The target was a dCTP pyrophosphatase from Planctomycetota, or possibly one domain of it, belonging to a class of enzymes that hydrolyze dCTP. The site considered here was a largely helical part of its surface.

Target sequence: MLRELFEKQAELNKRVGFDADKVRENMDLKESGEWLNNYLAAMSSEIEELRDCTYWKHWCKEAREGRRFEIHDLQNARVEVTDMLFFWISLCHCLGLTADDVYNLYQQKLGVNHSRQDNNYSMSEKTEDDNKTVNL

Starting nanobody (VHH) sequence: EVQLVESGGGLVQAGGSLRLSCAASGSTISKKWVGWYRQAPGKQRVVVASIGLFDFTYYSNSVKGRFTISRDNAKNTVYLQMNSLKPEDTAVYYCWLLLKPPPFYWGQGTQVTVSS

Folding the sequences together gives this model.
Amino acid sequence: MLRELFEKQAELNKRVGFDADKVRENMDLKESGEWLNNYLAAMSSEIEELRDCTYWKHWCKEAREGRRFEIHDLQNARVEVTDMLFFWISLCHCLGLTADDVYNLYQQKLGVNHSRQDNNYSMSEKTEDDNKTVNL
Amino acid sequence: EVQLVESGGGLVQAGGSLRLSCAASGSTISKKWVGWYRQAPGKQRVVVASIGLFDFTYYSNSVKGRFTISRDNAKNTVYLQMNSLKPEDTAVYYCWLLLKPPPFYWGQGTQVTVSS
């Protein structure tokens, strides 16, 4: 599911001049950093659009009436938070990350990377002279 | 309703200059990603230049050093200053505004023709 979203976003981003495949093949840190900052600006705009779906401004009528922070446009708020995913995936592409890379990093941050620990543990219990000499 | 109206195209000799304008209505251009495509006859649309929230600019290699993108937030207008024009720059130029993916295109574009 996440892989498909990454692929669709990569196709969309080519329309504005960004090519994620080129980044993964040979990243230019300055050029990728320039694109990263463009997508960060877009993400920042989405965050503000989401805030504006609430009565966050203390000076507005509804906030003064005791409704401060109430979500006044739930339909739009749901759309705005979903739109952040488009720009978040674009940030990942700027850094050469695939959906699988992000999944693995997320699991490492949670401390639930059991497959890596299990492999390391299994490899230390199994010597390199085990029946996996086919690697070669 | 978001609308974008391009203007400033025309016929110019090689080595000349033109300034394209894109007037936006229905949305502000401030704090938004805006830019220009061009499409030569029988070719795909290609990105020419863009300007983002922190005034980050991008230029395609074919125009870098010759073209300058800018915006006037008070007039809600994006500009493309095109210097040292070449016959290869002949195309219809479209402005775009990124509100939500994909970018929105408004209007018909403006023709630029560079004669040798």

Residues were numbered sequentially along each chain, without an antibody numbering scheme. No binder was made or assayed, and all structures and binding effects were computed. Each mutant was compared with the parent, the best design up to that point.

The mutant carrying K31R in CDR1 and K100R in CDR3 was predicted to be neutral for binding. Both mutations kept a positive charge. Neither this mutant nor the starting design could be placed reliably on the target.

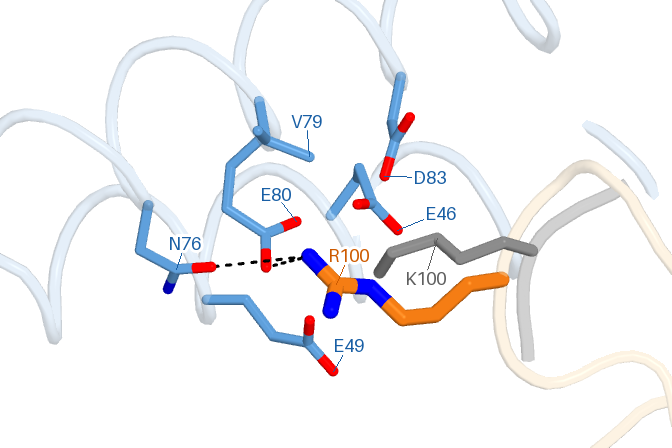
K100R among target E46, E49, E80 and D83, with the old side chain in gray, the new one in orange and target residues in blue. Only one of the repeated predictions is pictured each time, with dashes for its possible hydrogen bonds; some don't hold up in repeat predictions, and the text doesn't count them.

The F56D, L98I variant was predicted to bind less tightly than the parent. An aromatic ring in CDR2 became a carboxylate, and a CDR3 leucine became its β-branched isomer. With the binding mode still unsettled, no contact could account for the decline.

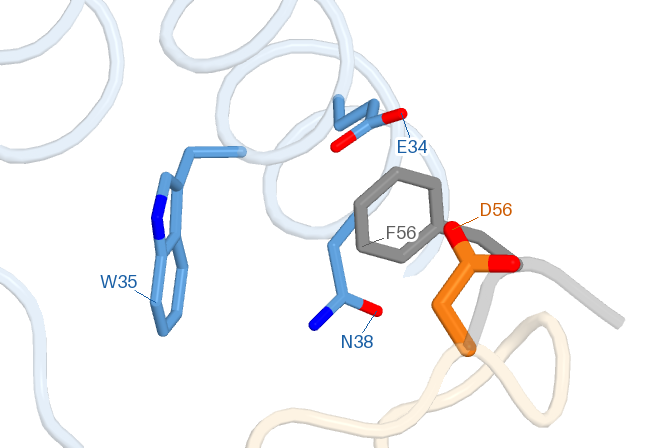
F56D beside target E34, W35 and N38.

With S50R and K100D, the binder was a weaker predicted hit. The pair put a bulky cation in CDR2 and reversed a charge in CDR3, but the placement was again too uncertain to interpret.

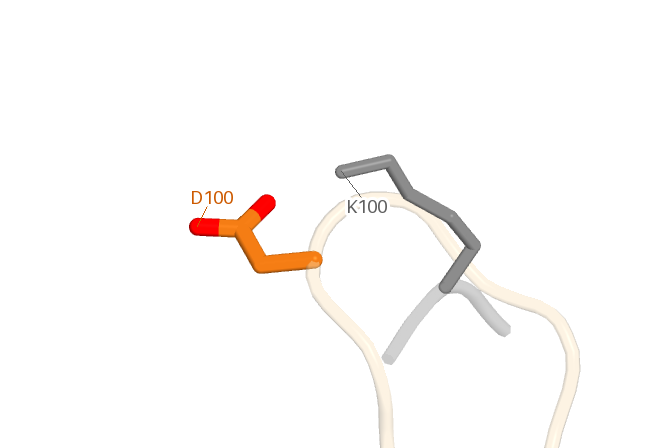
K100D, with the old binder laid onto the new pose and no target residue near enough to draw.

When Y58L and L98Q were modeled, the complex was destabilized. CDR2 lost an aromatic ring and CDR3 gained a polar amide. No dependable structure emerged to show which mattered.

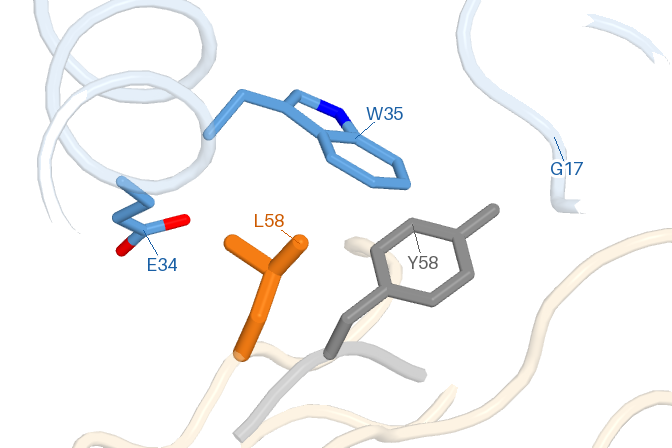
Y58L near target G17, E34 and W35.

After Y58W and P103V, the binder was predicted to bind more tightly, and this mutant became the parent. A defined binding mode now appeared. In CDR2, W58 lay against target G17 and W35 and hydrogen-bonded to the G17 backbone, while V103 in CDR3 made no lasting contact. The indole, with its broad face and NH donor, was the more obvious contributor, although removing a proline could also have reshaped CDR3.

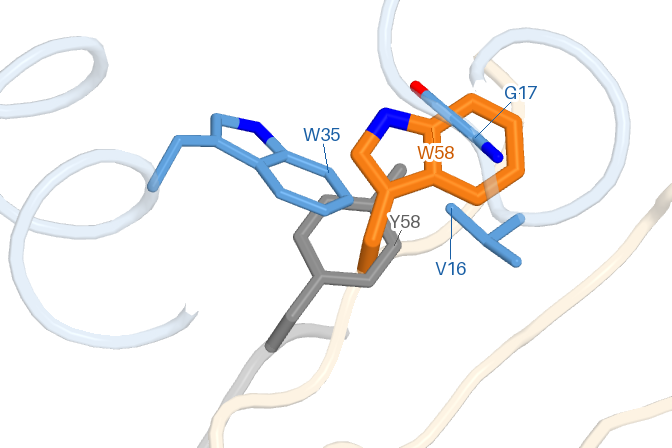
Y58W with target V16, G17 and W35.

G52R with P102D was expected to be detrimental to binding. In the parent, binder G52 grazed target N38, and binder P102 rested on target L12 and F86. The mutant lost its defined placement, perhaps because these surroundings did not accommodate one or both new charges.

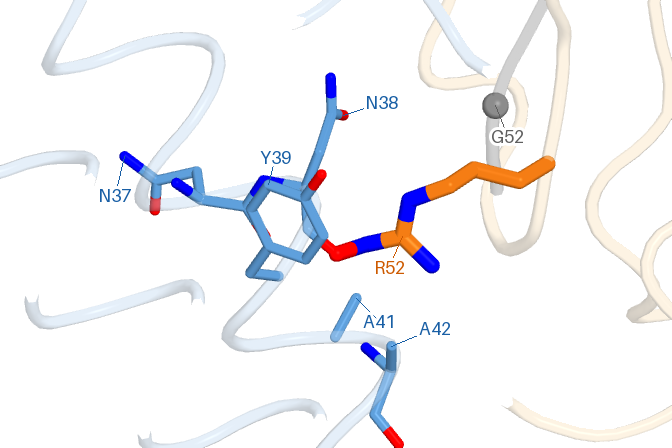
G52R near target N37, N38, Y39, A41 and A42.

The W33F, L53F variant was expected to bind more tightly and was carried forward. In CDR1, W33 had touched target V16, W35, N38 and Y39, whereas the smaller F33 kept only N38 and Y39. In CDR2, F53 covered target A41 and A42 as leucine had, and its backbone gained a hydrogen bond to target N38. Framework Y37 lost contact with target R15. Small alanines leave room for a flat ring, so the pair may have seated the binder better against this helix.

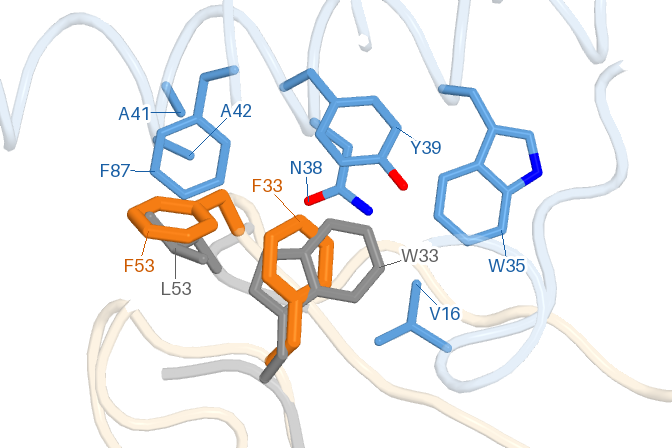
W33F and L53F with target V16, W35, N38, Y39, A41 and A42.

Bearing W58M and P101H, the binder was a weaker predicted hit than the parent. M58 still touched target G17 and W35 but lacked the indole's hydrogen bond to G17. H101, like proline, met target F86 and F87, and binder P102 gained contact with target L12. Losing the rigid ring at 58, or putting a larger polar ring against phenylalanines, could have been responsible.

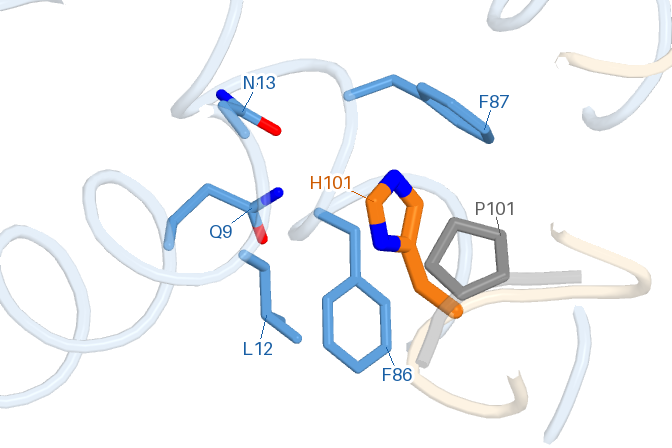
P101H beside target L12, F86 and F87.

Modeling G52R, K100G and P102D together destabilized the complex. Binder K100 had formed salt bridges with an acidic cluster of target E46, E49, E80 and D83, whereas glycine only brushed target F87. Binder D102 kept proline's contact with target F86. R52 reached target N38 and A42 without a salt bridge, while neighboring F53 lost both A42 and its hydrogen bond to N38, suggesting that the arginine had crowded it. New contacts from binder F33, V47 and P101 to target W35, V16 and D83, respectively, apparently did not compensate.

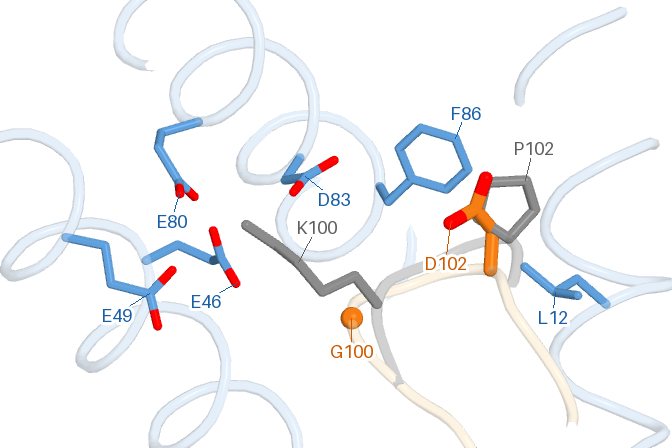
K100G and P102D with target E46, E49, E80, D83 and F86.

After G52R, P101A and P102D, the binder was expected to bind far more loosely. Both CDR3 prolines had lain against target F86, and P101 against F87 as well. The mutant had no reliable placement, so the structure could not reveal whether a more flexible loop, the arginine or their combination was at fault.

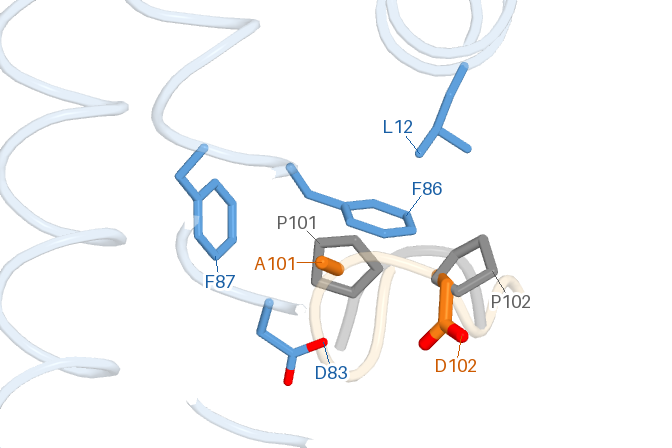
P101A and P102D near target L12, D83, F86 and F87.

The combination of W58H and P101L was computed to be very detrimental to binding. H58 hydrogen-bonded to target W35 but no longer reached G17, and binder F56 lost its contact with W35. L101 added target L12 to proline's F86 and F87, and binder P102 also reached L12. Extra nonpolar contact was therefore no guarantee of improvement. As in the W58M, P101H mutant, a smaller residue at 58 came with a larger one at 101, and their effects could not be separated.

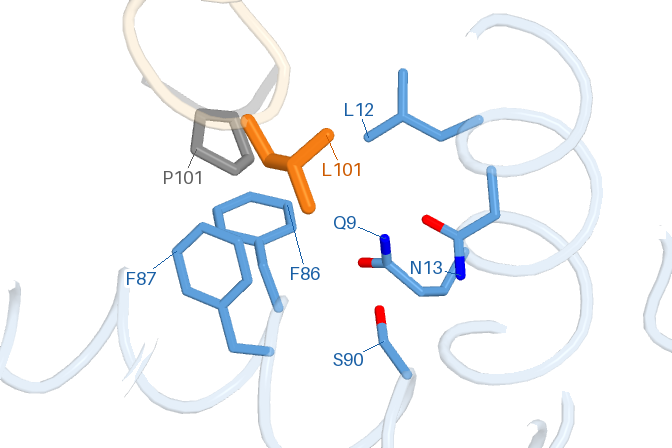
P101L among target L12, F86, F87 and S90.

The G52R, F56D variant was predicted to bind more tightly and replaced the parent. Binder F56 had covered target E34, W35 and N38. Now R52 lay along W35 and N38 and formed a salt bridge with E34, while D56 hydrogen-bonded to N38. Binder F33 gained target W35, and binder Y37 returned to target R15 with a hydrogen bond to its backbone, although W58 lost its bond to target G17.

Each mutation had previously appeared only in poorer mutants. Removing the phenylalanine plausibly opened the space that arginine needed to reach the target's carboxylate. The earlier R52 mutants all carried P102D too, so this coupling remained an inference.

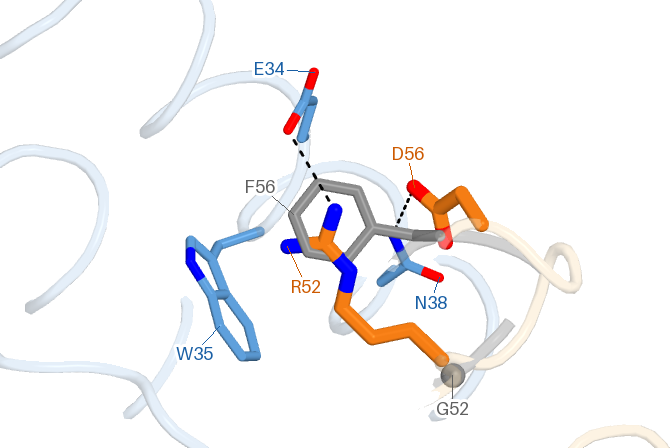
F56D and G52R with target E34, W35 and N38.

With V34A, P101A and P102D, the binder was a stronger predicted hit and became the parent. Binder position 34, in CDR1, made no persistent target contact before or after. A101 retained target F86 and F87 and added D83. D102 stayed on target F86 but sat near the like charge of D83. Binder F33 lost target W35, and binder K100 lost its salt bridge to target E46.

These contacts did not explain the gain. The same CDR3 pair had fared very poorly alongside R52 when F56 and V34 were present, so its effect seemed to depend on the rest of the binder.

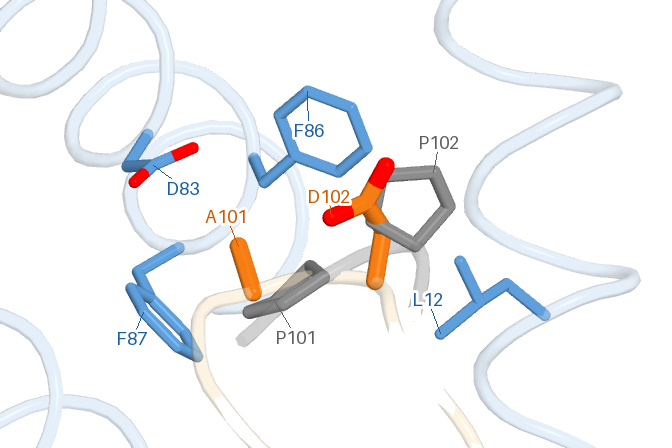
P101A and P102D with target L12, D83, F86 and F87.

When F54P and L98D were modeled, the complex was greatly destabilized and its binding mode became uncertain. In CDR2, F54 had spanned target N37, N38 and A41, with a backbone hydrogen bond to N38. Proline removed the aromatic ring and the backbone NH and would have constrained the loop. L98D put a charge where leucine had lightly touched nonpolar target V16. Either could have been costly.

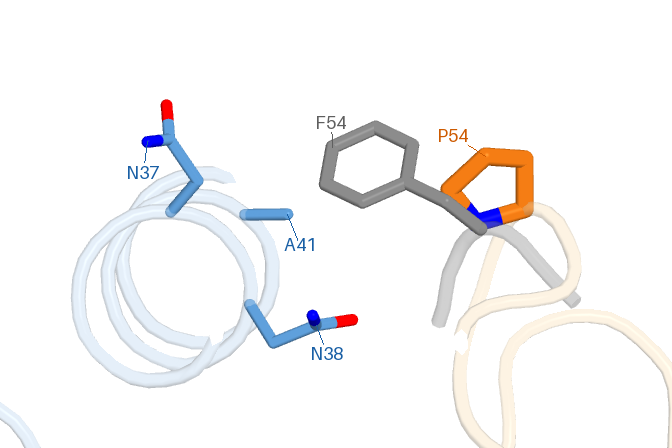
F54P near target N37, N38 and A41, with the variant laid onto the earlier design's pose.

After L99V and K100G, the binder was predicted to bind more tightly, and both mutations were retained. Neither leucine nor valine at 99 held a steady target contact. K100 gave up its salt bridge to target E80, leaving a glycine that only skimmed target E46 and F87, and binder F54 lost its backbone bond to target N38. The contacts offered no reason for the improvement, though glycine may have let CDR3 settle more comfortably.

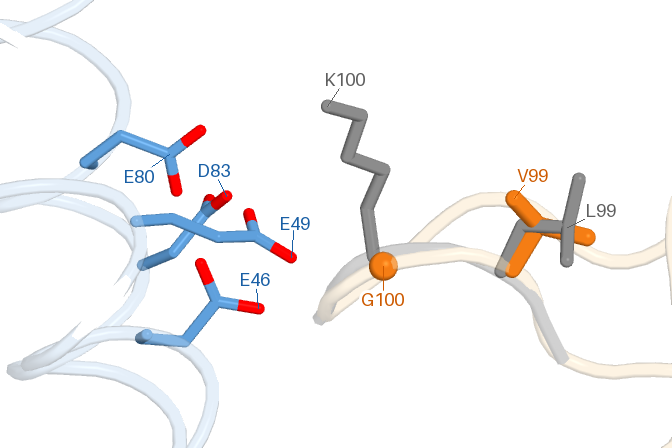
K100G and L99V with target E46, E49, E80 and D83.

This mutant was the best design overall, with a confidently modeled interface and far better predicted binding than the start. It carried W33F, V34A, G52R, L53F, F56D, Y58W, L99V, K100G, P101A, P102D and P103V.

Final sequence: EVQLVESGGGLVQAGGSLRLSCAASGSTISKKFAGWYRQAPGKQRVVVASIRFFDDTWYSNSVKGRFTISRDNAKNTVYLQMNSLKPEDTAVYYCWLLVGADVFYWGQGTQVTVSS

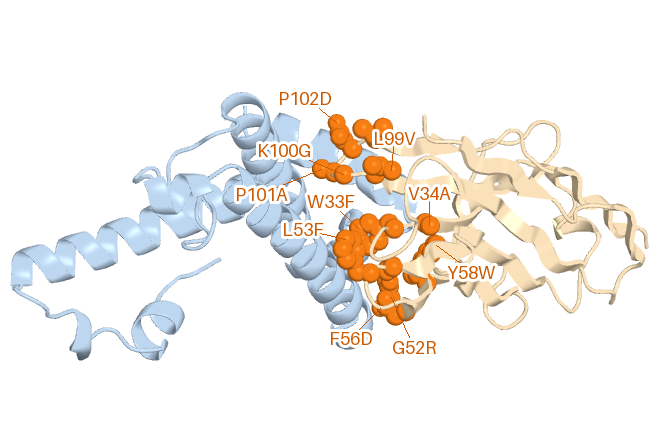
The final complex, with the target in pale blue, the binder in pale orange and side chains that differ from the start as orange spheres.

The predictions favored an aromatic binding surface organized around target N38. Binder F33 met target N38 and Y39, F53 covered A41 and A42, F54 spanned N37, N38 and A41, and W58 lay against G17 and W35. The favored polar partners were binder R52 for target E34, binder D56 and the F53 backbone for target N38, and binder S50 for the backbone of target V16. In CDR3, the nonpolar rings of W96 and F104 met target V16, with F104 extending to L12 and R15. A small residue at binder 101 sufficed against target F86 and F87. Binder D102 was tolerated on target F86 despite nearby D83, and salt bridges from position 100 were ultimately dispensable.

The predictions disfavored mutants with arginine at binder 52 while F56 remained, smaller residues in place of W58, bulkier ones at 101, arginine at 50, proline at 54 or any tested replacement of L98. Since every mutation was tried in company, these preferences applied to combinations, and several mutations from poorer mutants were favored once their surroundings had changed.